The antibody covers a helical face of a Bacteroides PqqD family protein, along with the adjoining strands and loops. This surface mixes charged side chains with tyrosines and aliphatic residues.

Target: MMIDNRILHTKNNLKLRKIGNQYMIVEVCDELINMSDVYSMNKTAANIWERIDKGGCTFDELLEFICDTYDVLKDKASYDLKKLLEEWESYGLIY

Starting Fv, heavy and light variable domains: VH: EVQLVESGGGLVQPGGSLRLSCAASGFTLRRYQMHWVRQAPGKGLEWVASIISYSGYTSYADSVKGRFTISADTSKNTAYLQMNSLRAEDTAVYYCARDRPNREIGFFHRGFHYWGQGTLVTVSS VL: DIQMTQSPSSLSASVGDRVTITCRASQSIYDYLAWYQQKPGKAPKLLIYSATTLQSGVPSRFSGSRSGTDFTLTISSLQPEDFATYYCQQLDPSPWTFGQGTKVEIK

In silico complex, binder last:
């Protein structure tokens, strides 16, 4: 689904927080200190989020990052990454 | 302890309307994709609709598009299924279920980990 | 839409038997497949996700495997409490279709 290889960006005002062994995306508003939990993820997804959050990233760059960081077959990583990014787009977390 | 409790089922005439509720406890509904799945008497499972509360994203099976509306009230931690223009083939037990992301390198694998007890909808004249 | 062809539709087996249930997807879904157990009058219970991963709390006699688009649920030694209907579900693209179910009866 996410195949056009554009540079992906995280939505503004989202912060990643670690709570216990889980990671959560929270939405923060400057005029009110209002932190709403909007998405839960594991550490692997959090690492991918942080890579995008550091100035943007294409699908191919993310796939290379995953294959360099984890012991995973490239075709499985590509399939799972596509599904993850489609979910994040559906949640409105990336553009 | 995660729990999902459906309510609002009952007997309704063809063409009628009914609203189902799915009250969630033990987790924040806003964080998860929620689903409705139905099972006609003696038949298999059929996915009906899904919602992501934060974004408002919804999706529907072709069999219910235009007639059913899934929604959520995050202040009440409750999902809803508004069913309009009901037909005899909509007769089923309706379950709500919660999706869950994968925790491993397969960091996105779906599974309906939690289900409610179901609520029966009977469409009959 | 992806069709999930589940077989057999029903089977009878004795306690202690090895039971095998199969699902075939009409196209590749990779490992995006789940197995559920449903007892009469109850909601489905997740047994296996990602084709082969056993859900927490599920007895180790249950296992899943994948060969291409063919998926198998195996019960290595059938127990009396395993009398139920079993469903596969594909979780790749929506609609997230279920197989038709396999009713397991104990002789």
């Amino acid at each position: 689904m996410m195949i056009d290889n554009r540079i992906l960006h995280t939505k503004n005002n989202l912060k990643l927080r670690k709570i216990g062994n889980q990671y959560m995306i929270v939405e923060v508003c400057d005029e009110l200190i209002n932190m709403s939990d909007v998405y839960s993820m594991n550490k692997t997804a959090a690492n991918i989020w942080e890579r995008i959050d550091k100035g943007g990233c294409t699908f191919d760059e993310l796939l290379e990052f995953i294959c360099d960081t984890y012991d995973v077959l490239k075709d499985k990583a590509s399939y799972d990454l596509k599904k993850l990014l489609e979910e994040w787009e559906s949640y409105g977390l990336i553009y | 302890e995660v729990q999902l409790v459906e309510s609002g089922g009952g007997l309704v005439q063809p063409g009628g309307s009914l609203r189902l509720s799915c009250a969630a406890s033990g987790f924040t509904l806003r964080r998860y994709q929620m689903h409705w799945v139905r099972q006609a008497p003696g038949k298999g499972l059929e996915w009906v609709a899904s919602i992501i509360s934060y974004s408002g994203y919804t999706s529907y099976a072709d069999s219910v598009k235009g007639r059913f509306t899934i929604s959520a009230d995050t202040s009440k931690n409750t999902a809803y299924l508004q069913m309009n223009s009901l037909r005899a083939e909509d007769t089923a037990v309706y379950y709500c279920a919660r999706d869950r992301p994968n925790r491993e390198i397969g960091f996105f694998h779906r599974g309906f980990h939690y289900w409610g007890q179901g609520t029966l909808v009977t469409v009959s004249s | 839409d992806i069709q999930m062809t589940q077989s057999p539709s029903s089977l009878s087996a004795s306690v202690g038997d090895r039971v095998t249930i199969t699902c075939r997807a009409s196209q590749s879904i990779y490992d995006y497949l789940a197995w559920y157990q449903q007892k009469p009058g109850k909601a489905p219970k997740l047994l296996i996700y990602s084709a082969t991963t056993l859900q927490s709390g599920v007895p180790s006699r249950f296992s899943g495997s994948r060969s291409g688009t063919d998926f198998t649920l195996t019960i290595s030694s059938l127990q009396p409490e395993d009398f139920a209907t079993y469903y596969c579900q594909q979780l790749d693209p929506s609609p997230w279709t279920f197989g038709q179910g396999t009713k397991v009866e104990i002789k």

Residues are numbered sequentially along each chain. All structures and outcomes are computed predictions, not measurements.

## Mutant 1

Per the model, threonine in place of heavy-chain Ile105 with valine in place of light-chain Asp92 probably impairs recognition. Ile105 only grazes target Thr44, but Asp92 hydrogen-bonds to target Tyr79 and salt-bridges Lys83. Valine's side chain can do neither, which may explain why no reliable pose emerges.

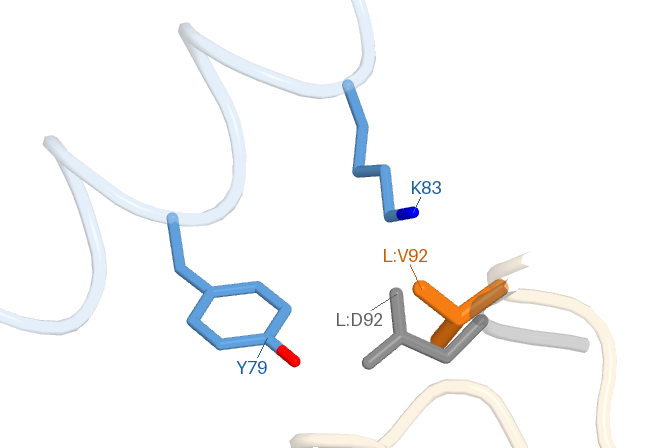
Valine (orange) replaces light-chain Asp92 (gray) near target Tyr79 and Lys83 (blue), overlaid on the earlier pose. Each close-up shows one of several predicted models, with close polar atoms joined by dashes; the discussion ignores those that don't recur across predictions.

## Mutant 2

Lysine in place of heavy-chain Glu104 with alanine in place of light-chain Trp96 is predicted to be unfavorable for binding. Glu104 merely brushes target Asn42 and Trp96 has no consistent contact, so contacts do not explain the uncertain placement that results.

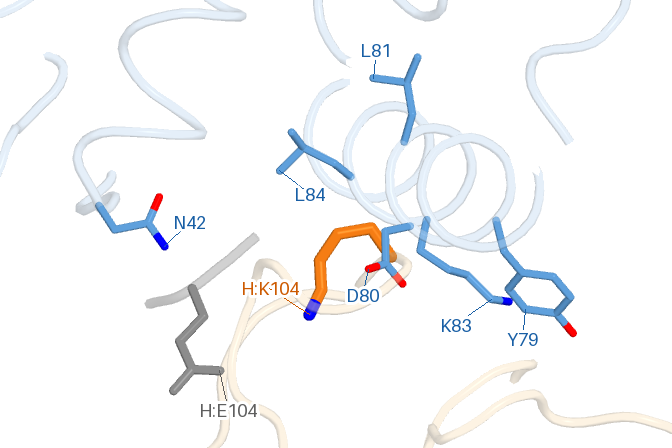
Lysine replaces heavy-chain Glu104, overlaid near target Asn42 and Lys83.

## Mutant 3

With glutamine in place of heavy-chain Arg30 and isoleucine in place of light-chain Asp92, the binder may well bind less avidly in the model. Arg30 is marginal here, whereas isoleucine removes the charge paired with target Lys83, a plausible reason the pose becomes unreliable.

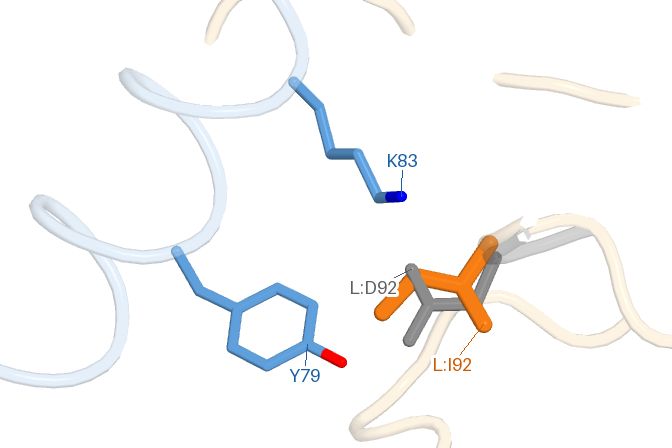
Isoleucine replaces light-chain Asp92, overlaid near target Tyr79 and Lys83.

## Mutant 4

Arginine in place of heavy-chain Gln33, serine in place of light-chain Ile29 and phenylalanine in place of light-chain Tyr32 are together predicted to impair recognition. Gln33 has a backbone hydrogen bond with target Tyr91, Ile29 skims Tyr79, and Tyr32 hydrogen-bonds to Asp80. With no trustworthy new pose, the cause is unclear.

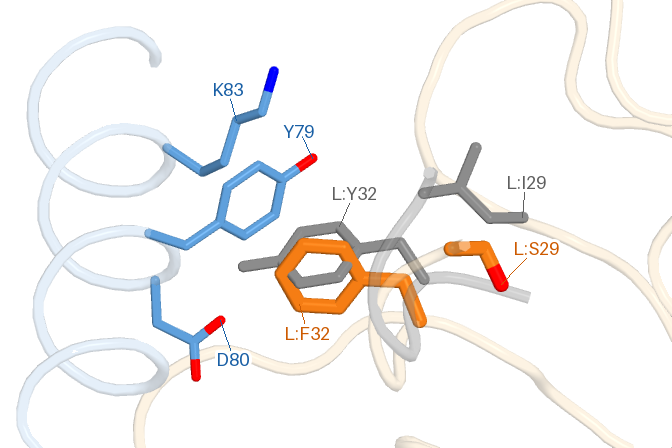
Phenylalanine and serine replace light-chain Tyr32 and Ile29 near target Tyr79, Asp80 and Lys83.

## Mutant 5

For glutamine in place of heavy-chain Ser55 and leucine in place of heavy-chain Asn102, the computed effect on binding is unfavorable. Asn102 hardly reaches target Asn42, while Ser55 hydrogen-bonds to the target Ser90 backbone and rests against Tyr91. Glutamine may be too long for that spot, though the complex is too uncertain to tell.

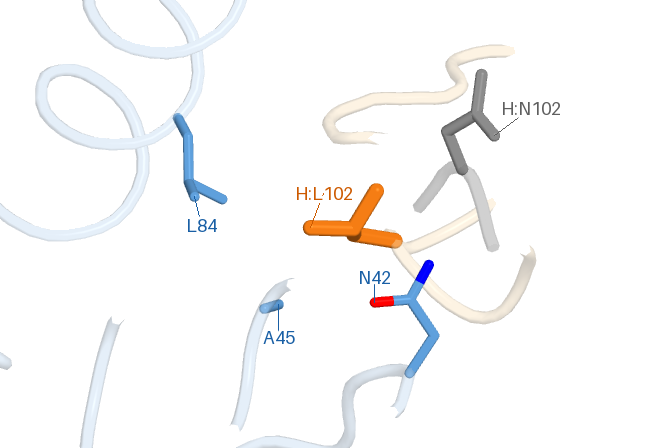
Leucine replaces heavy-chain Asn102 near target Asn42, Ala45 and Leu84.

## Mutant 6

With lysine in place of Gln33, aspartate in place of Glu104 and phenylalanine in place of Ile105, all heavy-chain, the binder is predicted to bind far more avidly. This becomes the best design so far.

The pose shifts. Where isoleucine grazed target Thr44, Phe105 nestles among Thr44, Ala45, Ile48, Ile66, Ala77, Asp80, Leu81 and Leu84, taking over the Thr44 and Ile66 contacts from heavy-chain Phe107. A large ring plausibly suits this mostly nonpolar pocket. Lys33 adds a salt bridge to target Glu87, and Asp104 hydrogen-bonds to the target Asn42 backbone. Heavy-chain Arg30 also gains a salt bridge to target Asp37. The three changes cannot be credited separately.

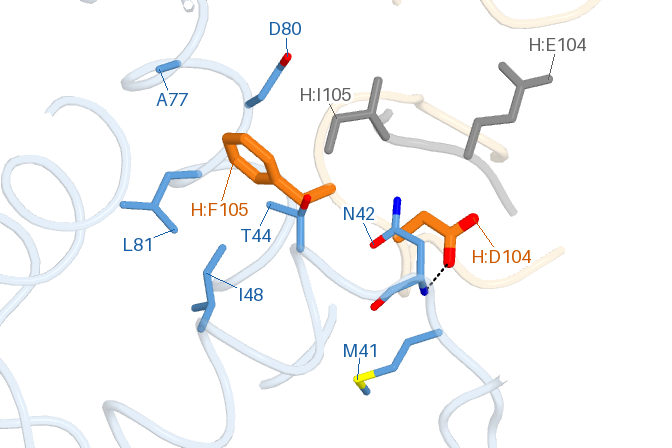
Phenylalanine and aspartate replace heavy-chain Ile105 and Glu104 near target Asn42, Thr44, Ile48 and Leu81, with the old binder overlaid on the new pose.

## Mutant 7

Per the model, methionine in place of Ile52, valine in place of Pro101 and aspartate in place of Gly106, all heavy-chain, probably impair recognition severely. Ile52 and Pro101 both lean on target Tyr91, and Gly106 lies by target Asp80. Disturbed packing or repulsion between aspartates could explain the lack of a settled pose.

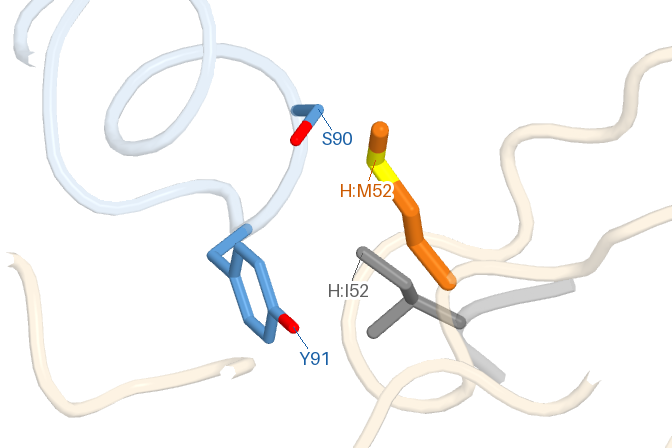
Methionine replaces heavy-chain Ile52, overlaid near target Ser90 and Tyr91.

## Mutant 8

Aspartate in place of Arg31, isoleucine in place of Ser55 and serine in place of Asn102, all heavy-chain, are predicted to be highly unfavorable for binding. Arg31 lies against target Asp37 and Tyr39, and Asn102 against Glu87. The model cannot place this mutant reliably, perhaps because Asp31 faces a like charge and isoleucine lacks serine's hydroxyl.

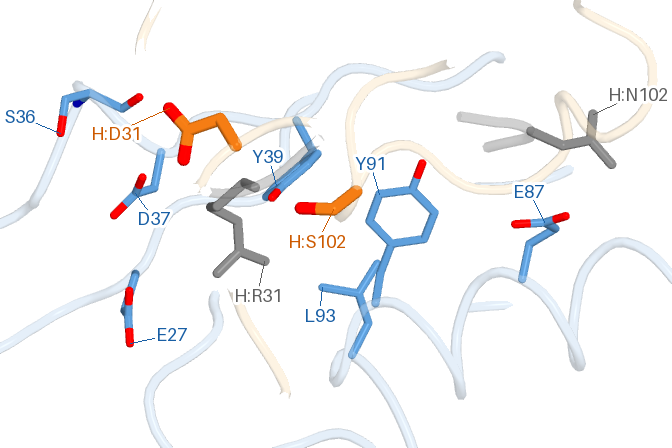
Aspartate and serine replace heavy-chain Arg31 and Asn102, overlaid near target Asp37, Tyr39 and Glu87.

## Mutant 9

With alanine in place of heavy-chain Arg31, leucine in place of heavy-chain Ser55 and alanine in place of light-chain Ser28, the modelled binder may well bind much less avidly. No dependable pose forms. Ser28 has no lasting contact, so suspicion falls on losing arginine's reach to target Asp37 and serine's bond to target Ser90.

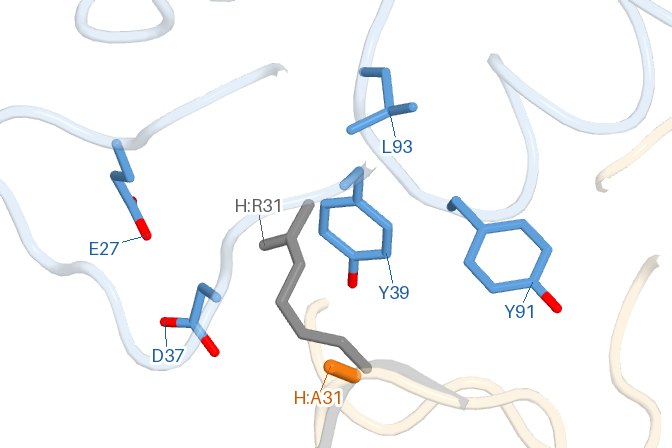
Alanine replaces heavy-chain Arg31, overlaid near target Asp37 and Tyr39.

## Mutant 10

Tyrosine in place of heavy-chain Arg30 with serine in place of heavy-chain Arg103 is predicted to impair recognition greatly. Arg30 now salt-bridges target Glu27 and Asp37, and Arg103 lies on Tyr39. Tyrosine lacks the charge and serine the bulk, either of which could leave the pose unresolved.

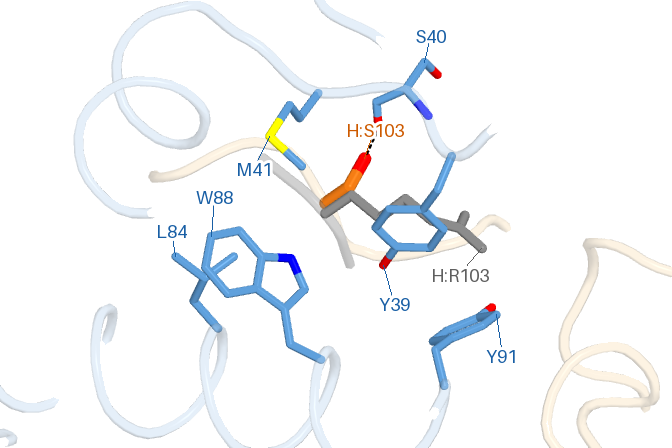
Serine replaces heavy-chain Arg103 near target Tyr39, Trp88 and Tyr91.

## Mutant 11

For phenylalanine in place of heavy-chain Ile52 and isoleucine in place of light-chain Asp92, the computed effect on binding is strongly unfavorable. The ring may crowd target Ser90 and Tyr91, where Ile52 sits, and isoleucine cannot salt-bridge target Lys83. The resulting placement is doubtful.

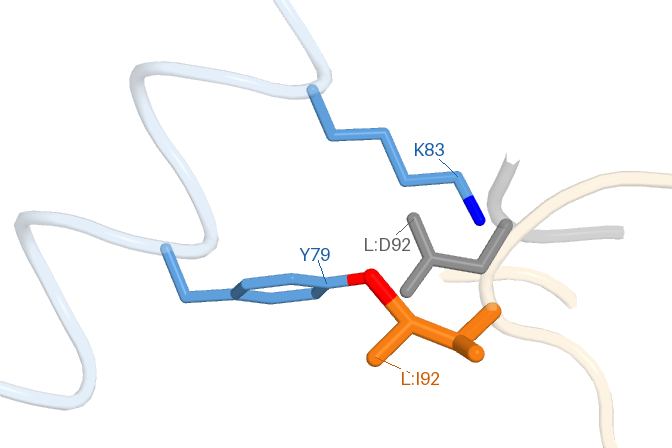
Isoleucine replaces light-chain Asp92 near target Tyr79 and Lys83.

## Mutant 12

With leucine in place of heavy-chain Arg103 and phenylalanine in place of light-chain Tyr32, the binder may well bind more avidly, by the model's estimate. Both changes are carried forward.

Arginine packed against target Tyr39 alone, while leucine also reaches Tyr91 and Leu93, suggesting that this patch suits a nonpolar side chain. Phe32 keeps target Lys83 but gives up the Asp80 hydrogen bond and Tyr79 contact, and heavy-chain Tyr54 loses its bond to target Glu27. Leucine looks the likelier contributor, but is not tested alone.

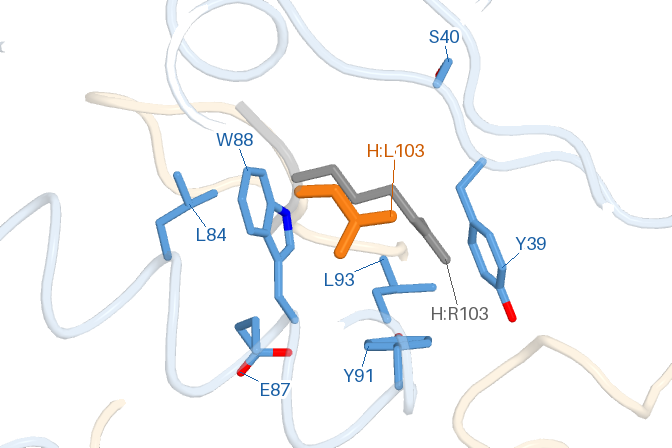
Leucine replaces heavy-chain Arg103 near target Tyr39, Tyr91 and Leu93.

## Mutant 13

Per the model, tyrosine in place of heavy-chain Phe108 with serine in place of light-chain Pro93 probably enhances recognition. This is now the best design so far.

By this stage Phe108 has no stable contact. Tyrosine packs against target Tyr79 and hydrogen-bonds to Lys76 and Asp80, as suits a hydroxyl that can both donate and accept. Neither residue at light-chain 93 engages the target steadily, though an indirect effect remains possible.

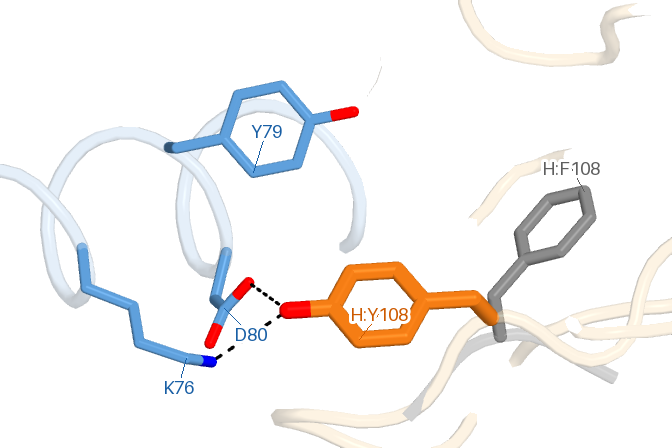
Tyrosine replaces heavy-chain Phe108 near target Lys76, Tyr79 and Asp80.

## Mutant 14

Arginine in place of heavy-chain Tyr32, glutamate in place of heavy-chain Asn102 and histidine in place of light-chain Tyr30 are predicted to be very unfavorable for binding.

Arg32 gains hydrogen bonds to the target backbone at Ser36 and Val38, where tyrosine only brushed Tyr91. His30 hydrogen-bonds to target Tyr79 but loses Lys76, and Glu102 loses the backbone bond with target Glu87, possibly through repulsion. Heavy-chain Tyr108 also trades its hydrogen bonds for packing on target Lys83 and Leu84. The losses apparently outweigh the new bonds.

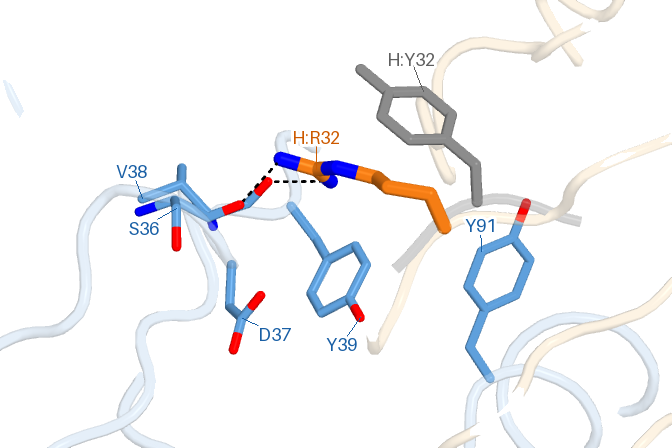
Arginine replaces heavy-chain Tyr32 near target Ser36, Val38 and Tyr91.

## Mutant 15

With alanine in place of heavy-chain Tyr32 and leucine in place of heavy-chain Tyr108, the binder is expected to bind far less avidly. Leucine cannot reproduce the hydrogen bonds to target Lys76 and Asp80. Tyr32 has little contact but may support its loop, so either change could account for the indefinite pose.

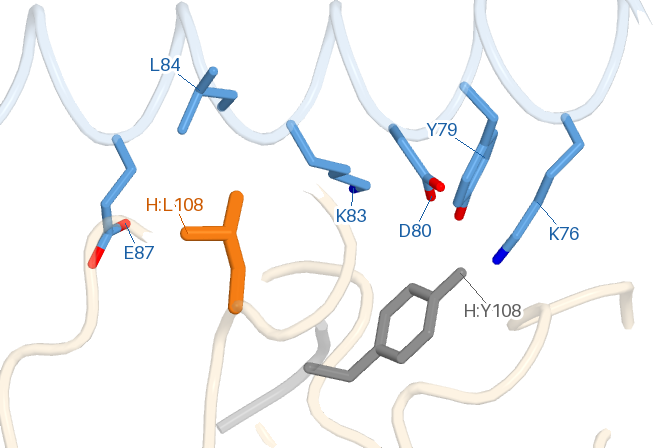
Leucine replaces heavy-chain Tyr108 near target Lys76, Tyr79 and Asp80.

## Mutant 16

Per the model, histidine in place of Ile52, tyrosine in place of Asp104 and threonine in place of Phe105, all heavy-chain, probably impair recognition sharply. No credible pose remains. Threonine is likely too small for the pocket around target Ile48 and Leu81, and the other changes may disturb contacts with target Tyr91 and Asn42.

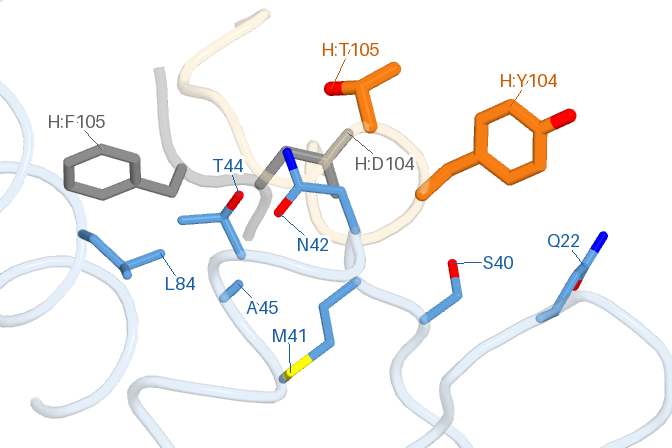
Threonine and tyrosine replace heavy-chain Phe105 and Asp104, overlaid near target Asn42, Thr44 and Leu84.

## What the predictions favor

The best design overall is mutant 13, which includes the changes from mutants 6 and 12. It is predicted to bind far better than the starting antibody, with a confidently modelled interface.

Final sequence: VH: EVQLVESGGGLVQPGGSLRLSCAASGFTLRRYKMHWVRQAPGKGLEWVASIISYSGYTSYADSVKGRFTISADTSKNTAYLQMNSLRAEDTAVYYCARDRPNLDFGFYHRGFHYWGQGTLVTVSS VL: DIQMTQSPSSLSASVGDRVTITCRASQSIYDFLAWYQQKPGKAPKLLIYSATTLQSGVPSRFSGSRSGTDFTLTISSLQPEDFATYYCQQLDSSPWTFGQGTKVEIK

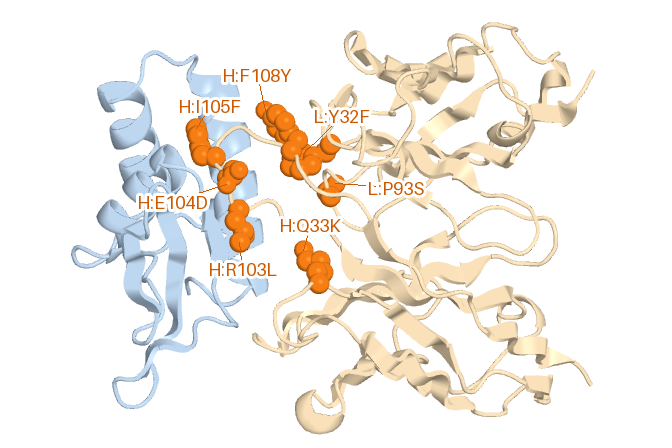
The final complex, with the target pale blue, the binder pale orange and changed side chains as orange spheres.

The predictions favor an interface centred on the third heavy-chain loop. They place an aromatic ring at 105 in the pocket of target Ile48, Ile66, Leu81 and Leu84, leucine at 103 against Tyr39 and Tyr91, aspartate at 104 by Asn42, and tyrosine at 108 between Lys76 and Asp80.

Around this, they favor complementary charges: heavy-chain Arg30 and Arg31 facing target Glu27 and Asp37, heavy-chain Lys33 facing Glu87, and light-chain Asp92 facing Lys83. Heavy-chain Ile52 and the small, polar Ser55 fit against target Ser90 and Tyr91.

Changes to avoid appear to be removing those charges, enlarging heavy-chain 55, replacing heavy-chain Ile52, or stripping the rings from heavy-chain 105 and 108. Every mutant combines changes, so each single-position preference remains an inference.